The target is a sensory box/GGDEF domain protein.

Target sequence: MADVSALMRSVLAGTDAHVYVKDSNFHFVYGNAAVARTLQTTPEQMIGKADVDFVDEQSAFPFREADQRVLATGKPEVLLTEIFVNGERLAFEDRKFPVQLPDGSEGVGGIAFLRRDQ

Starting minibinder: SLFDIDDKDGISEYELMLLIILAIEAREAKDAGEPPSESRDEWIDWYLARLRERGHDEIVSAIESILS

Structure prediction before any mutation:
Amino acid sequence: MADVSALMRSVLAGTDAHVYVKDSNFHFVYGNAAVARTLQTTPEQMIGKADVDFVDEQSAFPFREADQRVLATGKPEVLLTEIFVNGERLAFEDRKFPVQLPDGSEGVGGIAFLRRDQ
Amino acid sequence: SLFDIDDKDGISEYELMLLIILAIEAREAKDAGEPPSESRDEWIDWYLARLRERGHDEIVSAIESILS
């Protein structure tokens, strides 16, 4: 659909995709290099941590709410999200979706791209 | 519709896109001489196993082609 076409166009344009997976408690089980750079950590150090370990509570709250909705409804969402890192505002178009985890539980996967009009 | 691809035995359109991105990143890291990412490779392997179990051998072959 239009959502997937827009996502593919962003990948083809060379925009760094921010890719992550969270478990049912919204702890990271995967984050790629782009996410890790933005959060000023490493992919290995992200595992087992939550958004509040990397961003302030105000930035983390909308992420938590969206994660909860996706897990509860089983339906994808597209969000405009923001974080503050070292006083800099970064804005993303974030696509959250349910994923099945290897242990059979459900988690939240995400693909986000930096918005240029901030 | 996004709802049409979300069945109990399938891989969603978004999950497939996630796998494609992971495969591209793995190939690029290999071409750049970077060490492999254990967590990324485990996710790729898990998704490929799911696809094989469900008979999506053409998709598996396409992903494996990206990785090679």

All structures and outcomes here are predictions from a structural model, plausible but never measured.

The first round tries R50S in the binder's second helix, where Arg50 only brushes target Gln100. Is this likely to make the binder stickier? No, likely less sticky. Ser50 finds no lasting contact, and binder Ile21 and Trp43 lose their packing against target Ala17 and Tyr30, respectively. The long arginine may help to position its surroundings. The starting sequence remains the working design, which changes only when a mutation improves on it.

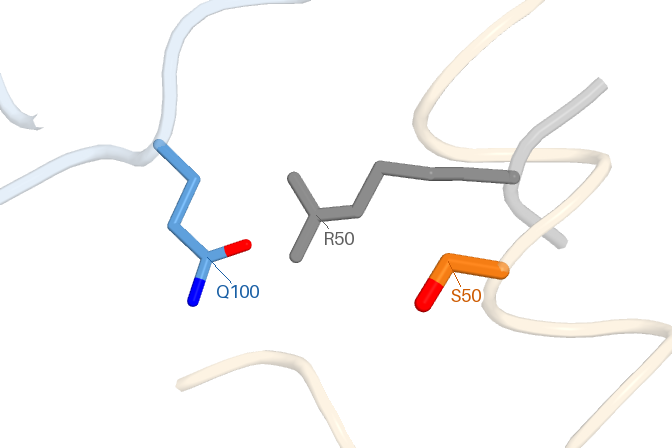
R50S beside target Gln100, with the old side chain in gray, the new one in orange and target residues in blue. In every panel, a dashed line is a polar contact in that particular model; a bond that most other predictions lack is treated as absent in the text.

Binder Tyr47, on the same helix, grazes target Val99. Is Y47Q predicted to hurt binding? No, it is essentially neutral. Gln47 has no steady partner, and binder Arg50 settles against target Gln100 while some packing on target Ala17 and Tyr30 disappears. The ring seems to contribute little in this setting.

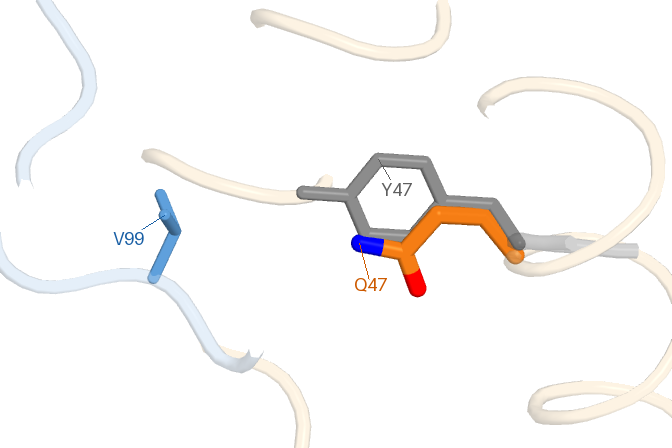
Y47Q, shown with target Val99.

S39D puts a negative charge on the second helix, where binder Ser39 rests against target Tyr30. Would this variant lose grip? Yes, its grip is expected to loosen. Asp39 only skims target Tyr30 and Ile47. A carboxylate is costly to strip of water, which may make it a poor neighbor for these largely nonpolar side chains.

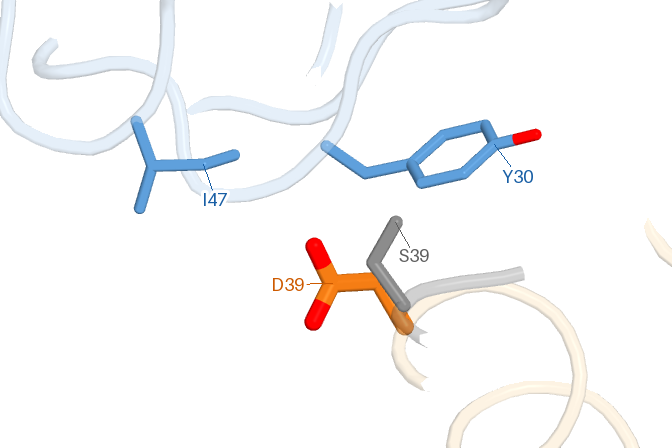
S39D near target Tyr30 and Ile47.

In the first helix, binder Glu25 lies against target Asn32 and hydrogen-bonds to it. Is E25R expected to keep, gain or lose binding? It is likely to lose a great deal. The binder can no longer be placed on the target with confidence, so there are no new contacts to interpret. One possibility is that this spot needs a hydrogen-bond acceptor and cannot accommodate a long, positively charged donor.

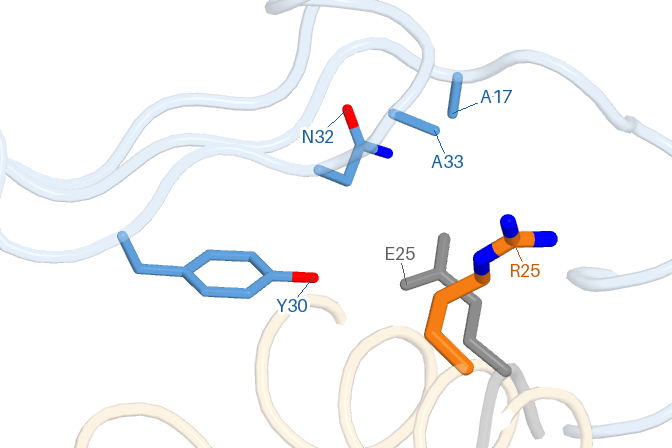
E25R with target Ala17, Tyr30, Asn32 and Ala33.

Y47I returns to binder Tyr47 and its faint contact with target Val99. Would this be a stronger or a weaker candidate? Neither; it is predicted to be equivalent. Ile47 makes no stable contact, and binder Trp46 takes over from binder Glu15 in hydrogen-bonding to the backbone of target Gln100, perhaps an even trade. Tyr47 stays.

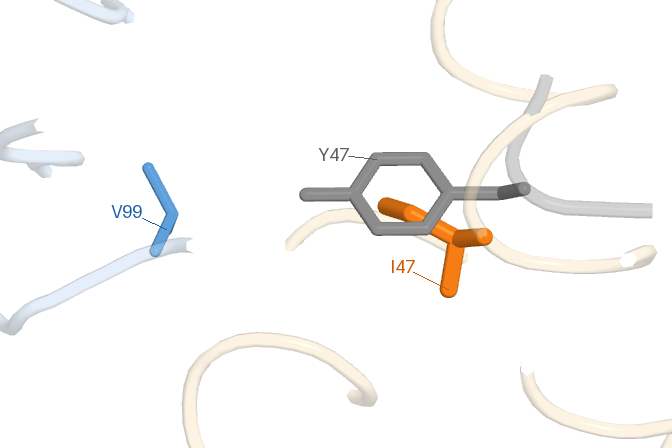
Y47I next to target Val99.

Binder Glu13, in the first helix, makes only glancing contact with target Met1 and Val4. What is the likely effect of E13I? Likely a loss in binding. Ile13 engages neither hydrophobic neighbor, and binder Ile21 and Ser39 slip off target Ala17 and Tyr30, respectively. The position may be exposed enough to prefer a polar side chain.

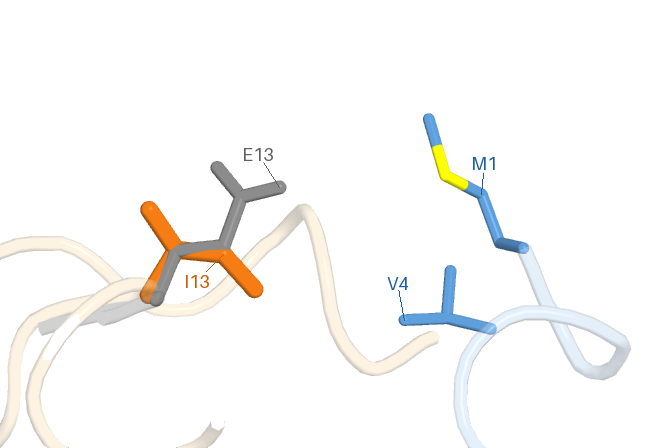
E13I with target Met1 and Val4.

W43L shrinks binder Trp43, a second-helix residue that lies against target Val21, Tyr30, Leu101 and Pro102. Is it likely to make the binder stickier? Yes, likely stickier, and W43L enters the working design. Leu43 still reaches target Val21 and Tyr30. The first helix gives up packing on target Ala17 and Val19, but new hydrogen bonds join binder Glu25 to target Tyr30 and binder Tyr47 to the backbone of target Gln100. A smaller hydrophobic side chain may let the helices settle where these polar groups can pair.

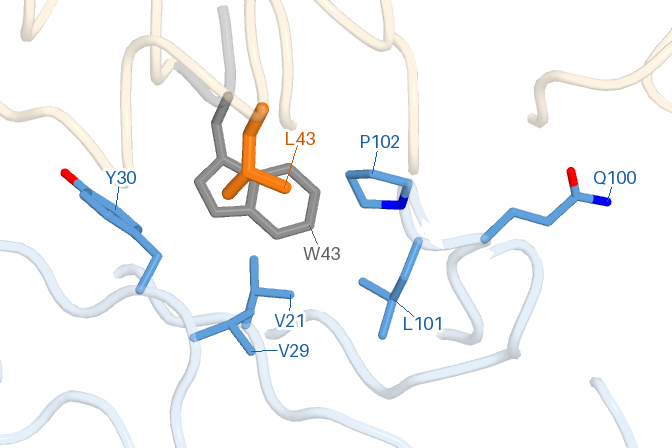
W43L among target Val21, Val29, Tyr30, Gln100, Leu101 and Pro102.

With binder Tyr47 now bonded to the backbone of target Gln100, does Y47V hurt? Yes, predicted binding suffers. Val47 has no lasting contact and the binder shifts, bringing its Ile21 onto target Val19 and its Glu42 onto target Pro102. Replacing the tyrosine is harmless in the rounds before it has this bond, so losing the bond is the probable cost. A position's tolerance can change when a neighbor does.

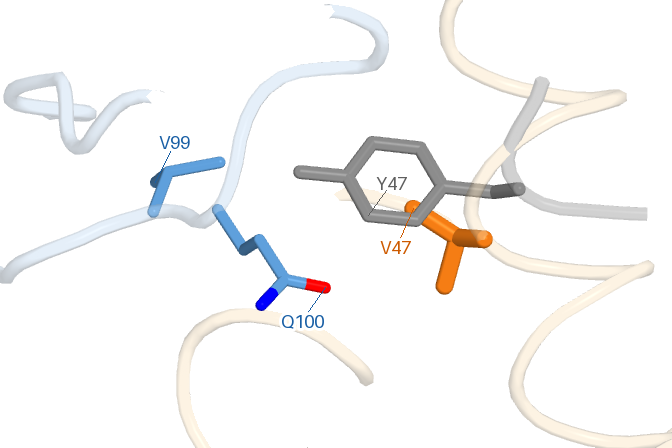
Y47V beside target Val99 and Gln100.

Binder Ser37 sits in a loop, just within reach of target Tyr30. If S37P were made, would it lose grip? Yes, the modelled grip loosens. Pro37 touches that tyrosine just as lightly, and binder Ser39 even gains a hydrogen bond to the backbone of target Val29. The contacts do not explain the loss, though proline may constrain the loop unfavorably.

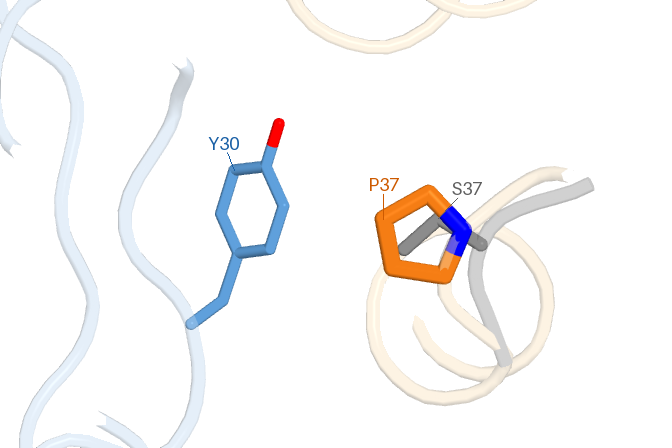
S37P near target Tyr30.

I21V shortens binder Ile21, which presses on target Val11 and Ile111 from the first helix. Should we expect it to keep, gain or lose binding? It is likely to keep it. Val21 holds target Val11 and trades Ile111 for Val19, while binder Glu13 gains a hydrogen bond to the backbone of target Met1. This hydrophobic patch apparently accepts either branched side chain, and Ile21 remains.

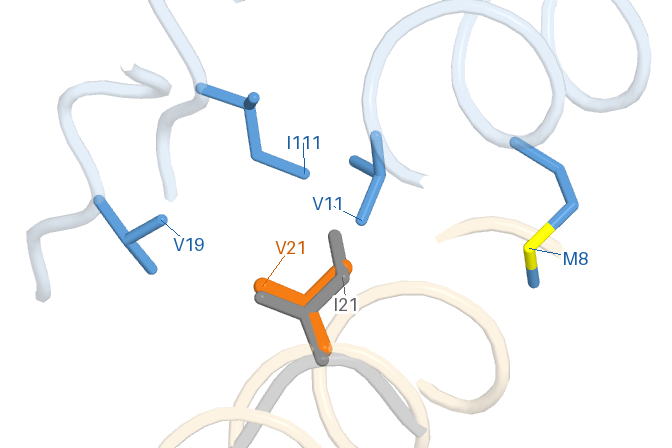
I21V with target Met8, Val11, Val19 and Ile111.

Binder Tyr14, early in the first helix, nestles against target Val4, Pro76, Arg95 and Phe97. Would Y14R be a stronger or a weaker candidate? Weaker, the prediction suggests. Arg14 keeps target Pro76 and Phe97 but loses Val4 and Arg95. An aromatic ring probably fills this site better, and it avoids putting a positive charge beside the target's arginine.

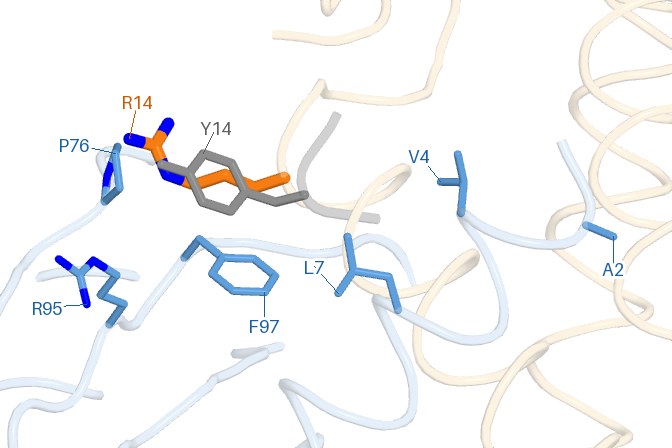
Y14R among target Ala2, Val4, Leu7, Pro76, Arg95 and Phe97.

One turn along, binder Leu18 also leans on target Phe97. What is the likely effect of L18F? Likely a large loss in binding. Phe18 reaches target Val19 and Val21 as well as Phe97, but binder Leu43 loses its hold on target Val21. The ring may be crowding a shared space, so touching more of the target need not mean fitting it better.

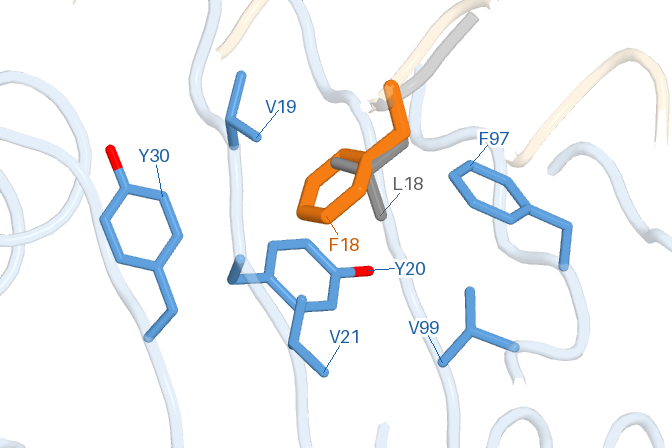
L18F with target Val19, Tyr20, Val21, Tyr30, Phe97 and Val99.

I20K places a charge in the first helix, where binder Ile20 meets target Met8. Is the binder likely to become stickier? No, likely unchanged. Lys20 lies against the same methionine, presumably using its hydrocarbon stem while the charged tip stays in water. The working design keeps Ile20.

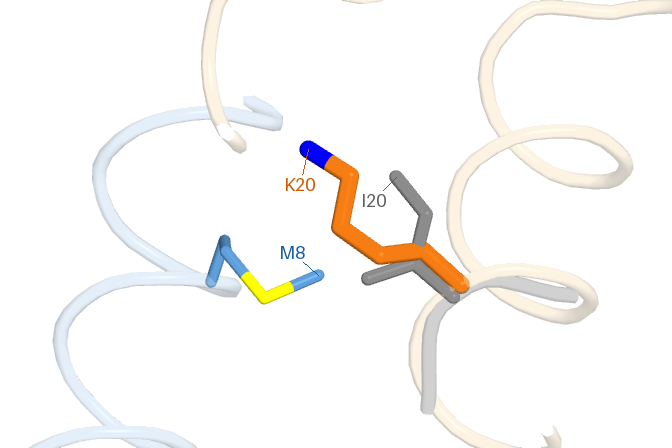
I20K beside target Met8.

Binder Leu43 rests on target Val21 and Tyr30. Would trimming it further with L43A hurt? Yes, predicted binding suffers badly. Ala43 has no steady contact with the target. Taken with the tryptophan and leucine results, this suggests a best size: large enough to reach the hydrophobic surface, yet small enough to let the neighbors settle.

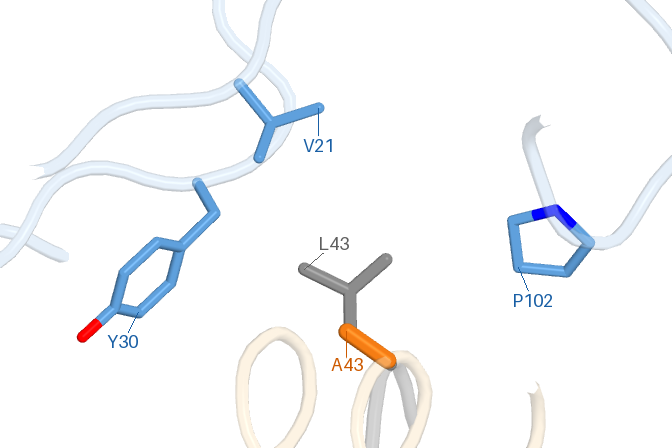
L43A with target Val21, Tyr30 and Pro102.

Binder Arg40, in the second helix, lies against target Tyr30. Would the R40M variant lose grip? Yes, its grip is predicted to slacken. Met40 still contacts that ring, but the hydrogen bond from binder Tyr47 to the backbone of target Gln100 is gone. Arginine may help hold the helix in the position this bond requires.

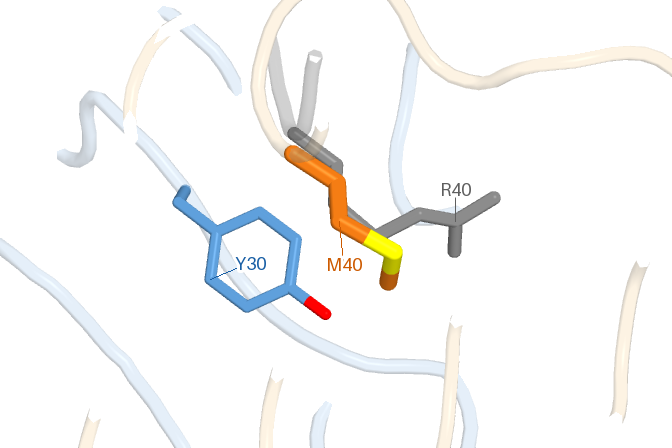
R40M next to target Tyr30.

Farther along that helix, binder Trp46 covers target Gln100, Leu101 and Pro102. Is W46H expected to keep, gain or lose binding? It is likely to gain, and W46H joins W43L in the working design. His46 keeps those contacts and adds a hydrogen bond to the backbone of target Gln100. Binder Ile21, Ile24 and Glu42 also pick up target Leu12, Arg9 and Pro102, respectively. A compact polar ring seems to suit a stretch that offers both side chains and an accessible backbone.

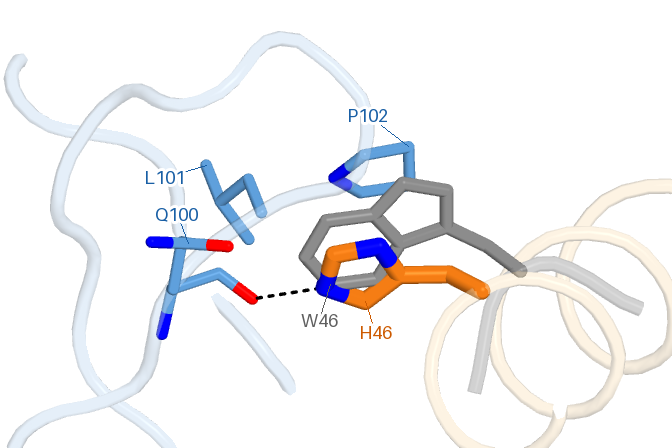
W46H alongside target Gln100, Leu101 and Pro102.

Binder Glu25 now hydrogen-bonds to both Tyr30 and Asn32 of the target. Would E25P make a stronger or a weaker candidate? Weaker, as modelled. Pro25 forms neither bond, and binder Ile21 and Ile24 lose packing on the target's helix, despite new contacts elsewhere with target Val4. Proline lacks glutamate's acceptor atoms and may also distort the binder's helix.

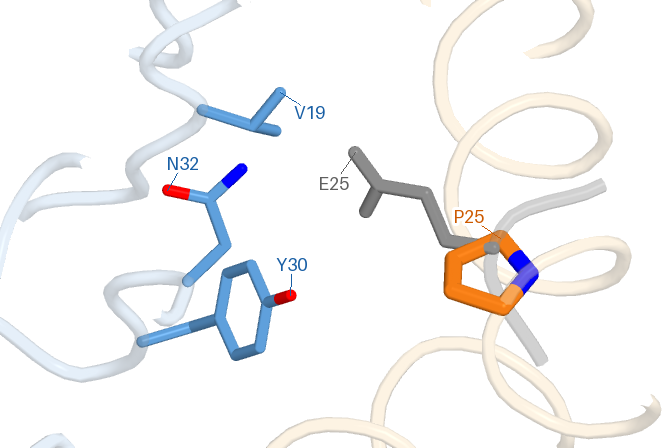
E25P with target Val19, Tyr30 and Asn32.

Binder Phe3 lies in a loop and has no regular contact with the target. What is the likely effect of F3Y? Likely no real change, so Phe3 stays. Tyr3 is equally unengaged, which probably explains why its hydroxyl matters little, although binder Tyr14 and Ala62 lose touch with target Arg95 and Met1, respectively.

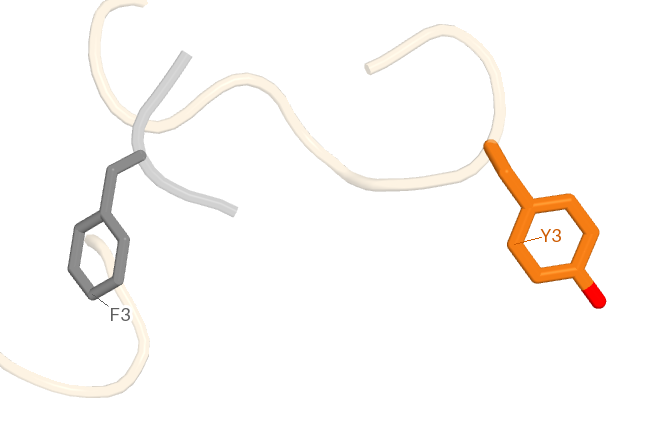
F3Y, with the old binder laid onto the new pose and no target residue close enough to draw.

Binder Arg54, in the second helix, also has no steady target partner. Is R54Y likely to make the binder stickier? No, likely unchanged. Tyr54 stays off the interface too. The first helix gains packing on target Val4 and Leu7 and loses some on Met8, Arg9 and Leu12, changes that may cancel out.

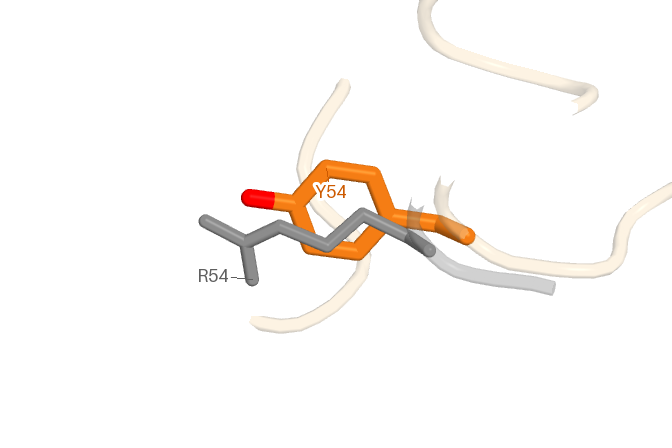
R54Y, with no target residue near enough to be shown.

The best design overall carries W43L/W46H. It is predicted to bind far better than the starting sequence, and its interface is modelled with confidence.

Final minibinder: SLFDIDDKDGISEYELMLLIILAIEAREAKDAGEPPSESRDELIDHYLARLRERGHDEIVSAIESILS

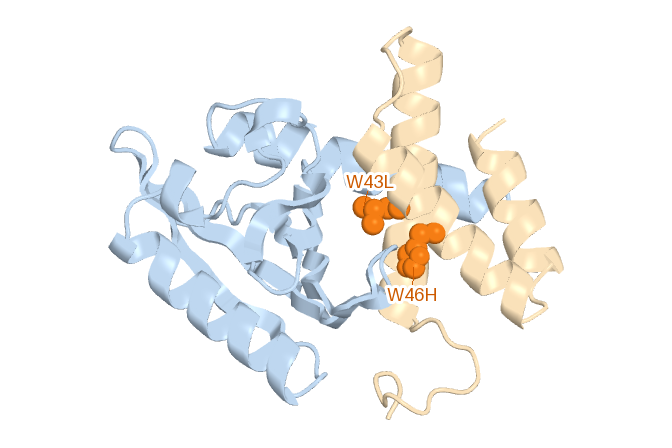
The whole final complex, with the target in pale blue, the binder in pale orange and the W43L/W46H side chains as orange spheres.

For this target, the predictions favor a closely fitted hydrophobic center bordered by hydrogen bonds. On the binder's first helix, that means aromatic Tyr14 against target Pro76, Arg95 and Phe97, leucine at position 18 against target Val21 and Phe97, and isoleucine or valine at position 21. Binder Glu25 supplies the acceptor for target Tyr30 and Asn32. On the second helix, they favor medium-sized Leu43 over target Val21 and Tyr30, with binder His46 and Tyr47 both bonding to the backbone of target Gln100. Binder Arg40 and Arg50 appear worth keeping for support.

The predictions argue against extra bulk at binder position 18, too much or too little at 43, arginine at 14 or 25, aspartate at 39, isoleucine at 13, and proline at 25 or 37. Binder positions 3, 20 and 54 tolerate the mutations tried but gain nothing from them. Such tolerance is worth checking again after each improvement, because a side chain that seems dispensable, as binder Tyr47 does at first, can come to matter once a neighbor changes.